# Side-chain replacements in a minibinder for a ribonucleotide reductase-activating protein

The target, the anaerobic ribonucleoside-triphosphate reductase-activating protein from Brachyspira: MRLAHINNNSSIYGFGNSFAIWMQGCSLKCKGCWNKSMHDFEGGFYIKTEDLIIQIKESIEKNNIKCVTILGGEPLEQLDELLELMKLIKKLDIGIILYTGYEKEEIISSGKTAIFDYADLLISGRYIEERRNINNHLFGSDNQVMDFLTDRYKNENIINGAYVEIDIDESGKINMYGYPDDFFDIIK

The starting minibinder, 67 residues long: MEREEIERLLIKFREFLERLEEEGVIEIKEYNMSLPSLTGRARAVLPNGDFENFIDKFIEFLRRVDQ

A model of the two together, with the target as the first chain:
């Protein structure tokens, strides 16, 4: 599958520690999209699903992650690989939070409903710049909809507030997360 | 980057965060720095929700570090 970025331990993309995955490629062309570098279907890097699962398992042990959060460009543009990944994650007894720019009605009408069998929380809807949201840490704009597809997250509290997370790794790369767009590999 | 450059980056990053907290731009919730591992991580809240002001200051920080 083709990815733009991995954060193997984030505290802002879920309910607790999360393994966050940004999938590469998007055709939706939302105005004011914060992830424009993720639109190119030939951008990012390739990883085998099995190698990604190894990284997830390692982070479960090292960082006590409680979910995998899948966002990026548009995860549904790589539907077969997405479904393969979610099926394998489901075996790990952790949560799955899935973002999509498609509305739930569009997912249903296009026959892509298999994702509903694997995700615990679906966050759907296009980013709309004029409706930018800072009151829910999981939304970019207030038109987006949360669907609790299982009981896993139904009783979790929505965190109010504008959070940012910044990391600097041993190579000197700076990443910033939590503003509606993420700034990866900023130094170079 | 060379080890000494990364160490200076980490120190400047700490100073940047402390300055922004003193100015009320952020409230630091978690901060970890390891010079042996050459790593740093921070989680903060924007008490006024002013992402544009924070981003402007962060971009300015990045420009100074890049020089």

The site centered on the target strand running from Ala162 to Asp169. The binder's second strand lay alongside it, joined by backbone hydrogen bonds from Leu38, Gly40, Ala42, Ala44 and Leu46. The binder's two helices covered a hydrophobic surface formed by target Val164, Ile166, Ile168, Ile174 and Met176.

All structures and binding outcomes described here were computed, and none was measured. Each trial modified the best design so far, called the reference, and was compared with it.

## Trial 1: I6L

I6L was predicted to be harmless, and the starting design remained the reference. In the binder's first helix, Ile6 had rested against target Ser171 and Gly172, whereas leucine met Glu170. Binder Leu38 lost its backbone hydrogen bond and packing with Glu170. This end of the interface apparently tolerated some rearrangement.

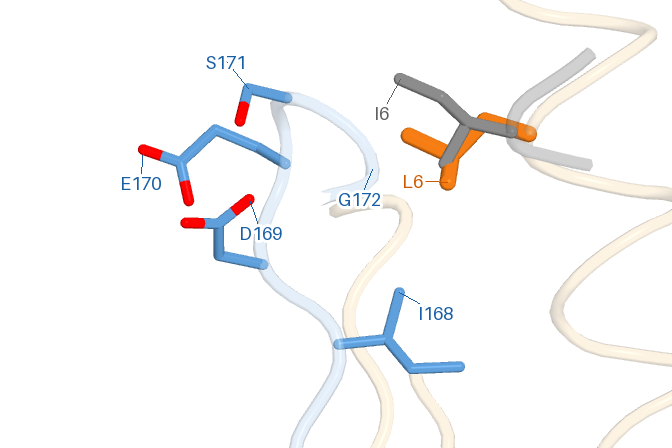
I6L near target Glu170, Ser171 and Gly172, with the old side chain gray, the new one orange and target residues blue. Dashes in these pictures mark polar contacts in a single prediction; the discussion ignores those that don't recur across predictions.

## Trial 2: T39K + I55F

With T39K + I55F, predicted affinity increased, and the pair entered the reference. In the binder's second helix, Phe55 kept isoleucine's contact with target Met176 and also reached Phe183, plausibly burying more hydrophobic surface. On the binder strand, Thr39 had packed against target Asp169 and Glu170, while lysine only grazed Ile168 and Glu170. Binder Arg41 lost its salt bridge to target Glu165. Neither replacement was tested alone, so the credit could not be divided.

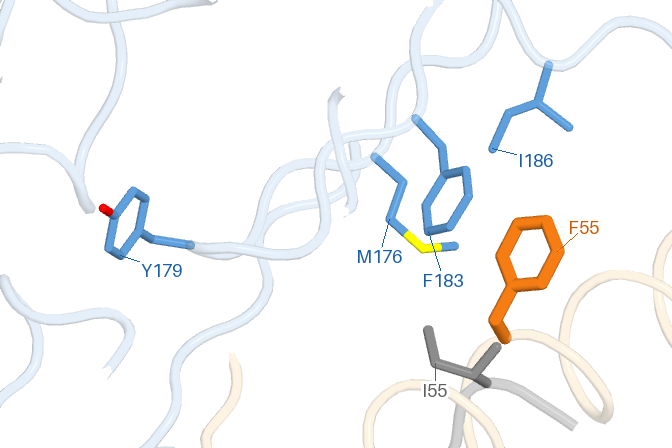
I55F with target Met176, Tyr179, Phe183 and Ile186.

## Trial 3: R43Y + E52I

The R43Y + E52I variant ranked far lower and was set aside. Binder Arg43 had hydrogen-bonded to target Ser11 and lain against Ile12 and Tyr163, while binder Glu52 had only brushed target Trp34. The variant could not be placed reliably on the target. A rigid aromatic ring may have fitted poorly where arginine could bend, although the loss of a charged helix residue could also have mattered.

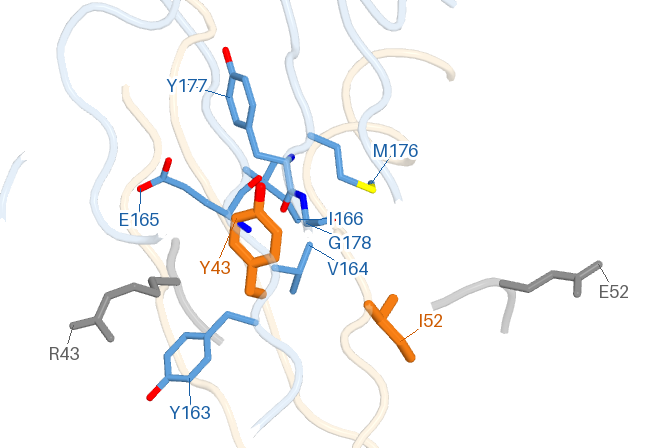
R43Y + E52I laid onto the reference pose, near target Tyr163, Glu165 and Met176.

## Trial 4: G40A

G40A left predicted affinity essentially unchanged and was not retained. Alanine preserved the backbone hydrogen bonding between binder position 40 and target Ile168, suggesting room for a methyl group. Binder Lys39 gained a salt bridge to target Glu170, while binder Gly49 lost a hydrogen bond to target Arg132.

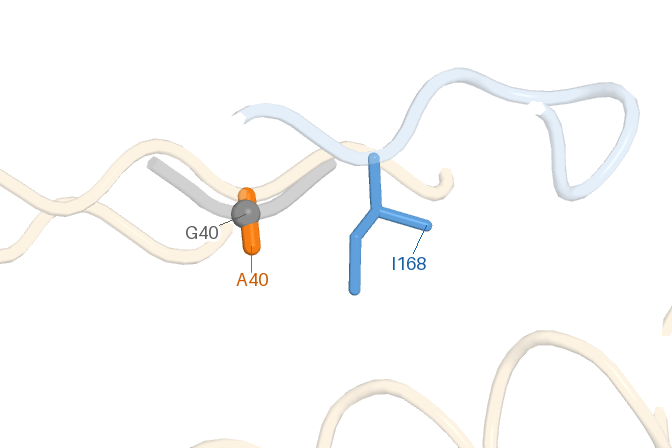
G40A beside target Ile168.

## Trial 5: R41P + A44V

R41P + A44V gave a much poorer predicted binder and was discarded. Binder Arg41 had hydrogen-bonded to the backbone of target Asn9, whereas proline merely packed against Glu165. Binder Val44 kept alanine's pairing with target Val164, but the backbone bonds from binder Leu38 and Gly40 to target Glu170 and Ile168 disappeared. Proline restricts backbone geometry and lacks an amide hydrogen, making it the likelier cause of this partial unzipping.

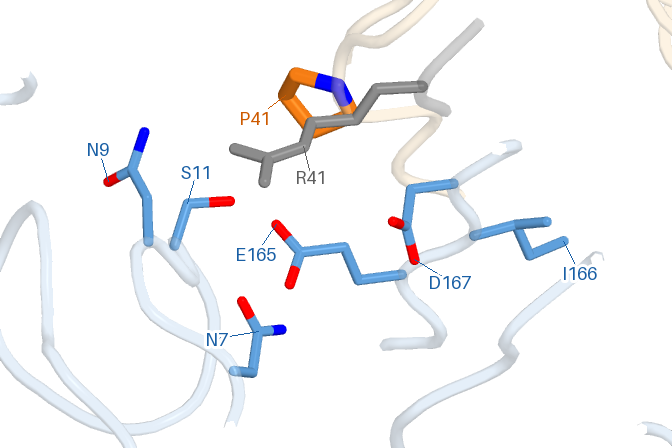
R41P with target Asn9, Ser11, Glu165 and Asp167.

## Trial 6: G40A + R41K

G40A + R41K was predicted to be helpful, and both replacements were carried forward. Binder Ala40 stayed paired with target Ile168. Binder Lys41 kept arginine's hydrogen bond to the backbone of target Asn9 and added packing against Glu165. The salt bridge from binder Lys39 to target Glu170 also formed, but it had appeared with G40A alone without benefit. The gain therefore seemed to require the slimmer lysine at 41, by itself or together with alanine.

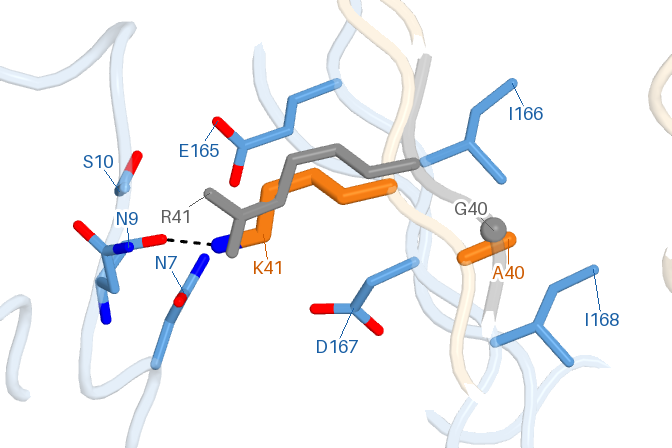
G40A + R41K with target Asn9, Glu165, Asp167 and Ile168.

## Trial 7: L10F + K39L

By the model, L10F + K39L was far less likely to bind, and the reference stood. Binder Leu10 had packed against target Ile168, and binder Lys39 had touched target Asp169 and formed a salt bridge with Glu170. No dependable pose emerged for the variant. Leucine offered nothing to those acidic groups, and phenylalanine may have crowded the first helix, but the two effects were not separated.

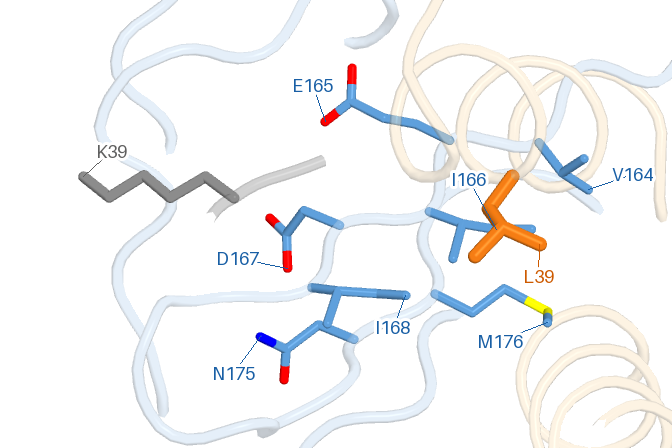
K39L laid onto the reference pose, near target Ile166, Asp167 and Ile168.

## Trial 8: A40F + A42D

Predicted affinity decreased sharply with A40F + A42D, which was dropped. The two binder alanines had paired through their backbones with target Ile168 and Ile166, and the variant had no well-defined position on the target. The strand's alternating pattern probably directed both side chains toward the hydrophobic core, where a large ring could clash and a carboxylate would be costly to bury.

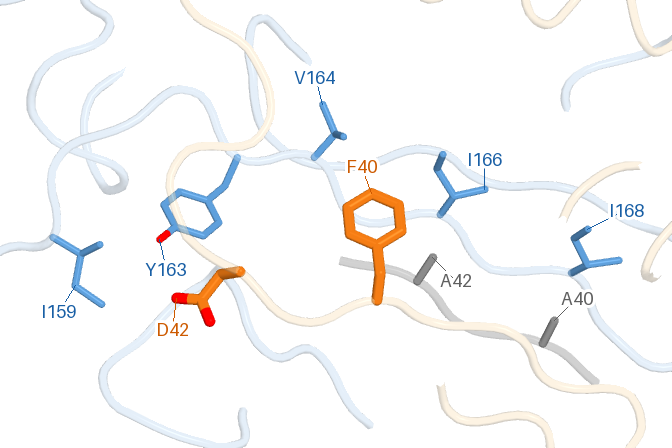
A40F + A42D laid onto the reference pose, near target Val164, Ile166 and Ile168.

## Trial 9: L46F + V65Q

L46F + V65Q ranked well below the reference and went no further. Binder Phe46 still touched target Val164 but lacked leucine's backbone hydrogen bonding with Ala162. Binder Val65 had skimmed target Lys188, and glutamine found no lasting partner. Binder Ile6, Lys39 and Phe58 also lost contacts. The bulkier ring may have pried open the end of the paired strands, though it was not tested alone.

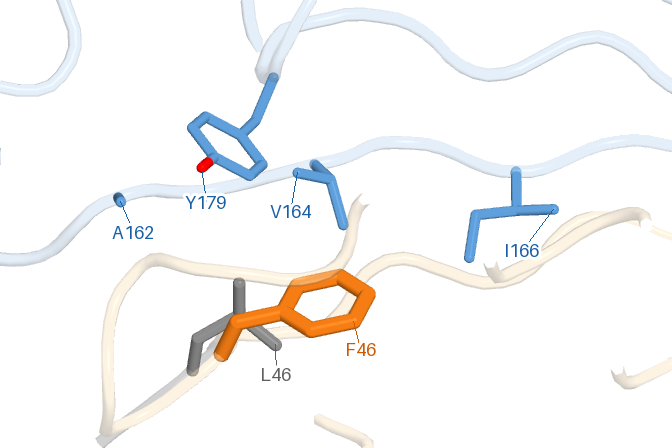
L46F with target Ala162, Val164, Ile166 and Tyr179.

## Trial 10: A44V + V45R

A44V + V45R was predicted to be harmless and left the reference in place. Binder Val44 maintained the backbone pairing with target Val164, and binder Arg45 lay against target Tyr163 as valine had, presumably using its aliphatic stem. The tolerance of Val44 here strengthened the case against proline in trial 5.

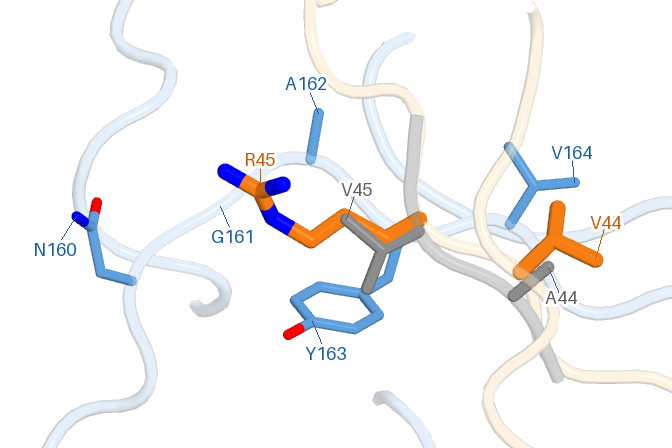
A44V + V45R with target Ala162, Tyr163 and Val164.

## Trial 11: K39I + D66N

K39I + D66N was predicted to be very harmful and was not kept. The pair removed the charges behind the salt bridges from binder Lys39 to target Glu170 and from binder Asp66 to target Lys188, and the modelled placement became uncertain. As in trial 7, a hydrophobic residue at 39 accompanied a large loss. Since threonine had served there without a charge, polarity may have been what mattered, though both trials included another replacement.

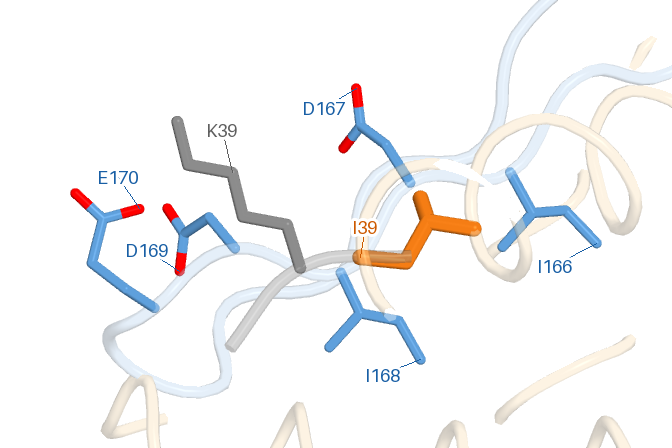
K39I laid onto the reference pose, near target Asp167, Asp169 and Glu170.

## Trial 12: R43V

R43V produced a much better predicted binder, which became the reference. Binder Val43 gave up arginine's hydrogen bond to target Ser11, kept the packing against Ile12 and Tyr163, and added contact with Glu165. Binder Glu30 and Lys41 now hydrogen-bonded to Ser11 instead. Valine favors strand geometry, and its compact shape probably suited this patch while letting other residues reach the serine. That reading also fitted the poor showing of the tyrosine variant in trial 3.

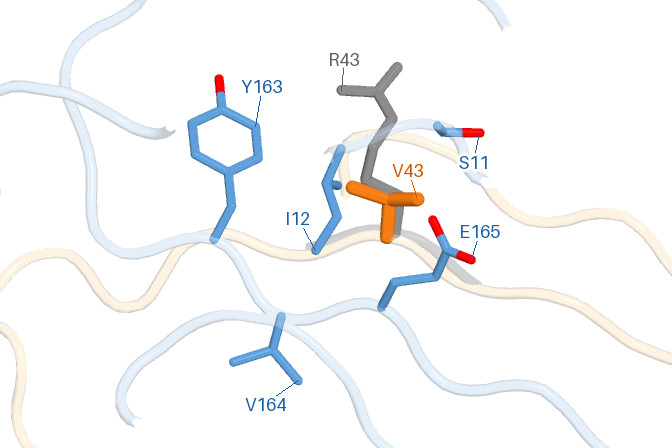
R43V with target Ser11, Ile12, Tyr163 and Glu165.

## Trial 13: F51W + L62P

The F51W + L62P variant ranked lower and was rejected. Binder Phe51 had nestled among target Trp34, Met176, Tyr179, Pro180 and Phe183. Tryptophan kept Tyr179 and Pro180, hydrogen-bonding to the former's backbone, but otherwise shifted toward Ala162, Tyr163, Val164 and Gly178. Binder Pro62 lost leucine's contacts with target Ile174 and Lys188. Either the displaced ring or proline's tendency to break helices could have explained the decline.

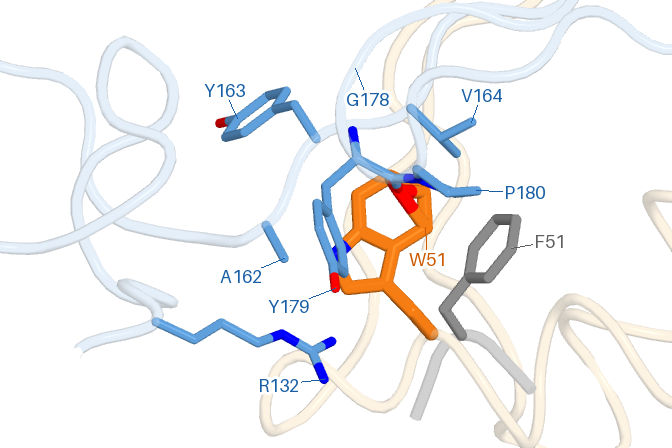
F51W with target Ala162, Val164, Gly178, Tyr179 and Pro180.

## Trial 14: K41Q + F55W

With K41Q + F55W, predicted affinity decreased, so the reference was unchanged. Binder Gln41 touched target Asp167 but lost lysine's hydrogen bonds to Asn9 and Ser11 and its packing on Glu165. Binder Trp55 extended beyond target Met176 to Phe183 and Ile186, while binder Val43, Leu46 and Gly49 lost contacts. Glutamine may have been too short to replace lysine, or the larger ring may have disturbed the fit.

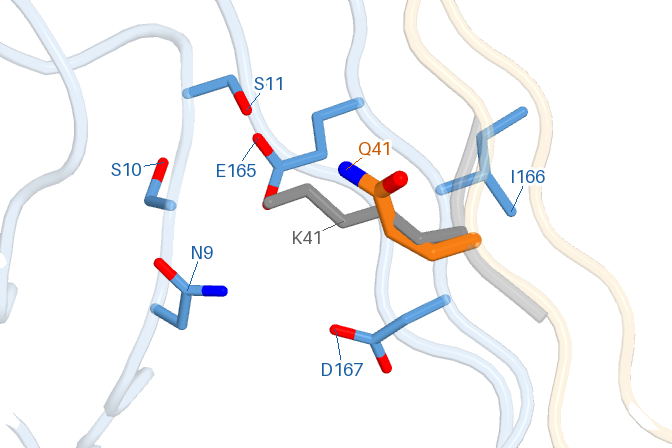
K41Q with target Asn9, Ser11, Glu165 and Asp167.

## Trial 15: A44R + L62R

By the model, A44R + L62R was much less likely to bind, and it was abandoned. Binder Arg44 touched target Tyr163 but lost alanine's backbone pairing with Val164. Binder Arg62 kept leucine's contact with target Ile174 but not with Lys188, whose charge may have repelled it. The whole binder shifted, and its Leu38 separated from target Glu170. Position 44 had accepted valine but probably could not house a long, charged side chain.

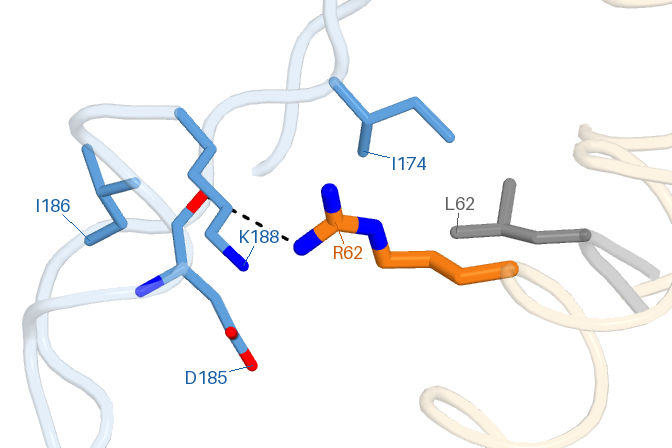
L62R with target Ile174, Asp185, Ile186 and Lys188.

## Trial 16: A42V + F58L

A42V + F58L ranked level with the reference and was not adopted. Binder Val42 kept its backbone pairing with target Ile166 and added side-chain packing against it. Binder Leu58 retained target Met176 but lost phenylalanine's contacts with Ile166 and Ile174. The added bulk on the strand may have offset the loss from the helix.

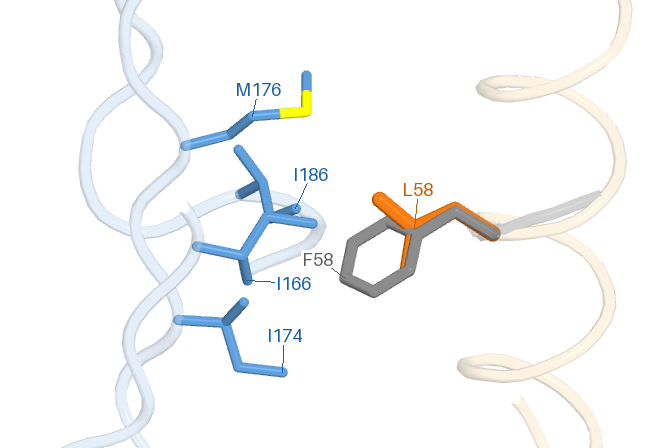
F58L with target Ile166, Ile174, Met176 and Ile186.

## The final design and what the target favors

The best design came from trial 12 and carried T39K + G40A + R41K + R43V + I55F. It ranked far higher than the starting design, with a confidently predicted interface.

Its sequence: MEREEIERLLIKFREFLERLEEEGVIEIKEYNMSLPSLKAKAVAVLPNGDFENFFDKFIEFLRRVDQ

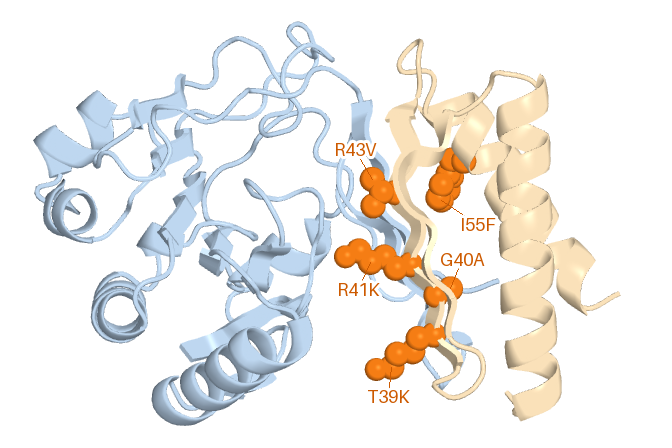
The final complex, with the target pale blue, the binder pale orange and the side chains that differ from the start as orange spheres.

The predictions favored an unbroken binder strand from Leu38 to Leu46, paired with the target from Glu170 back to Ala162. Small side chains suited binder positions 40, 42 and 44: alanine at each, with glycine tolerated at 40 and valine at 42 and 44. On the other face, the favored residues were a compact valine at 43 against target Ile12 and Tyr163, lysine at 41 reaching target Asn9 and Ser11, and a polar residue such as lysine at 39 beside the target's acidic turn.

From the helices, the preferred design covered the target's hydrophobic surface with Leu9, Leu10, Phe13, Phe51, Phe54, Phe55, Phe58 and Leu62, and placed Asp66 beside target Lys188. On evidence from paired replacements, the predictions argued against proline in the strand or second helix, bulky or charged residues at 40, 42 and 44, hydrophobic residues at 39, and larger rings at 46, 51 and 55.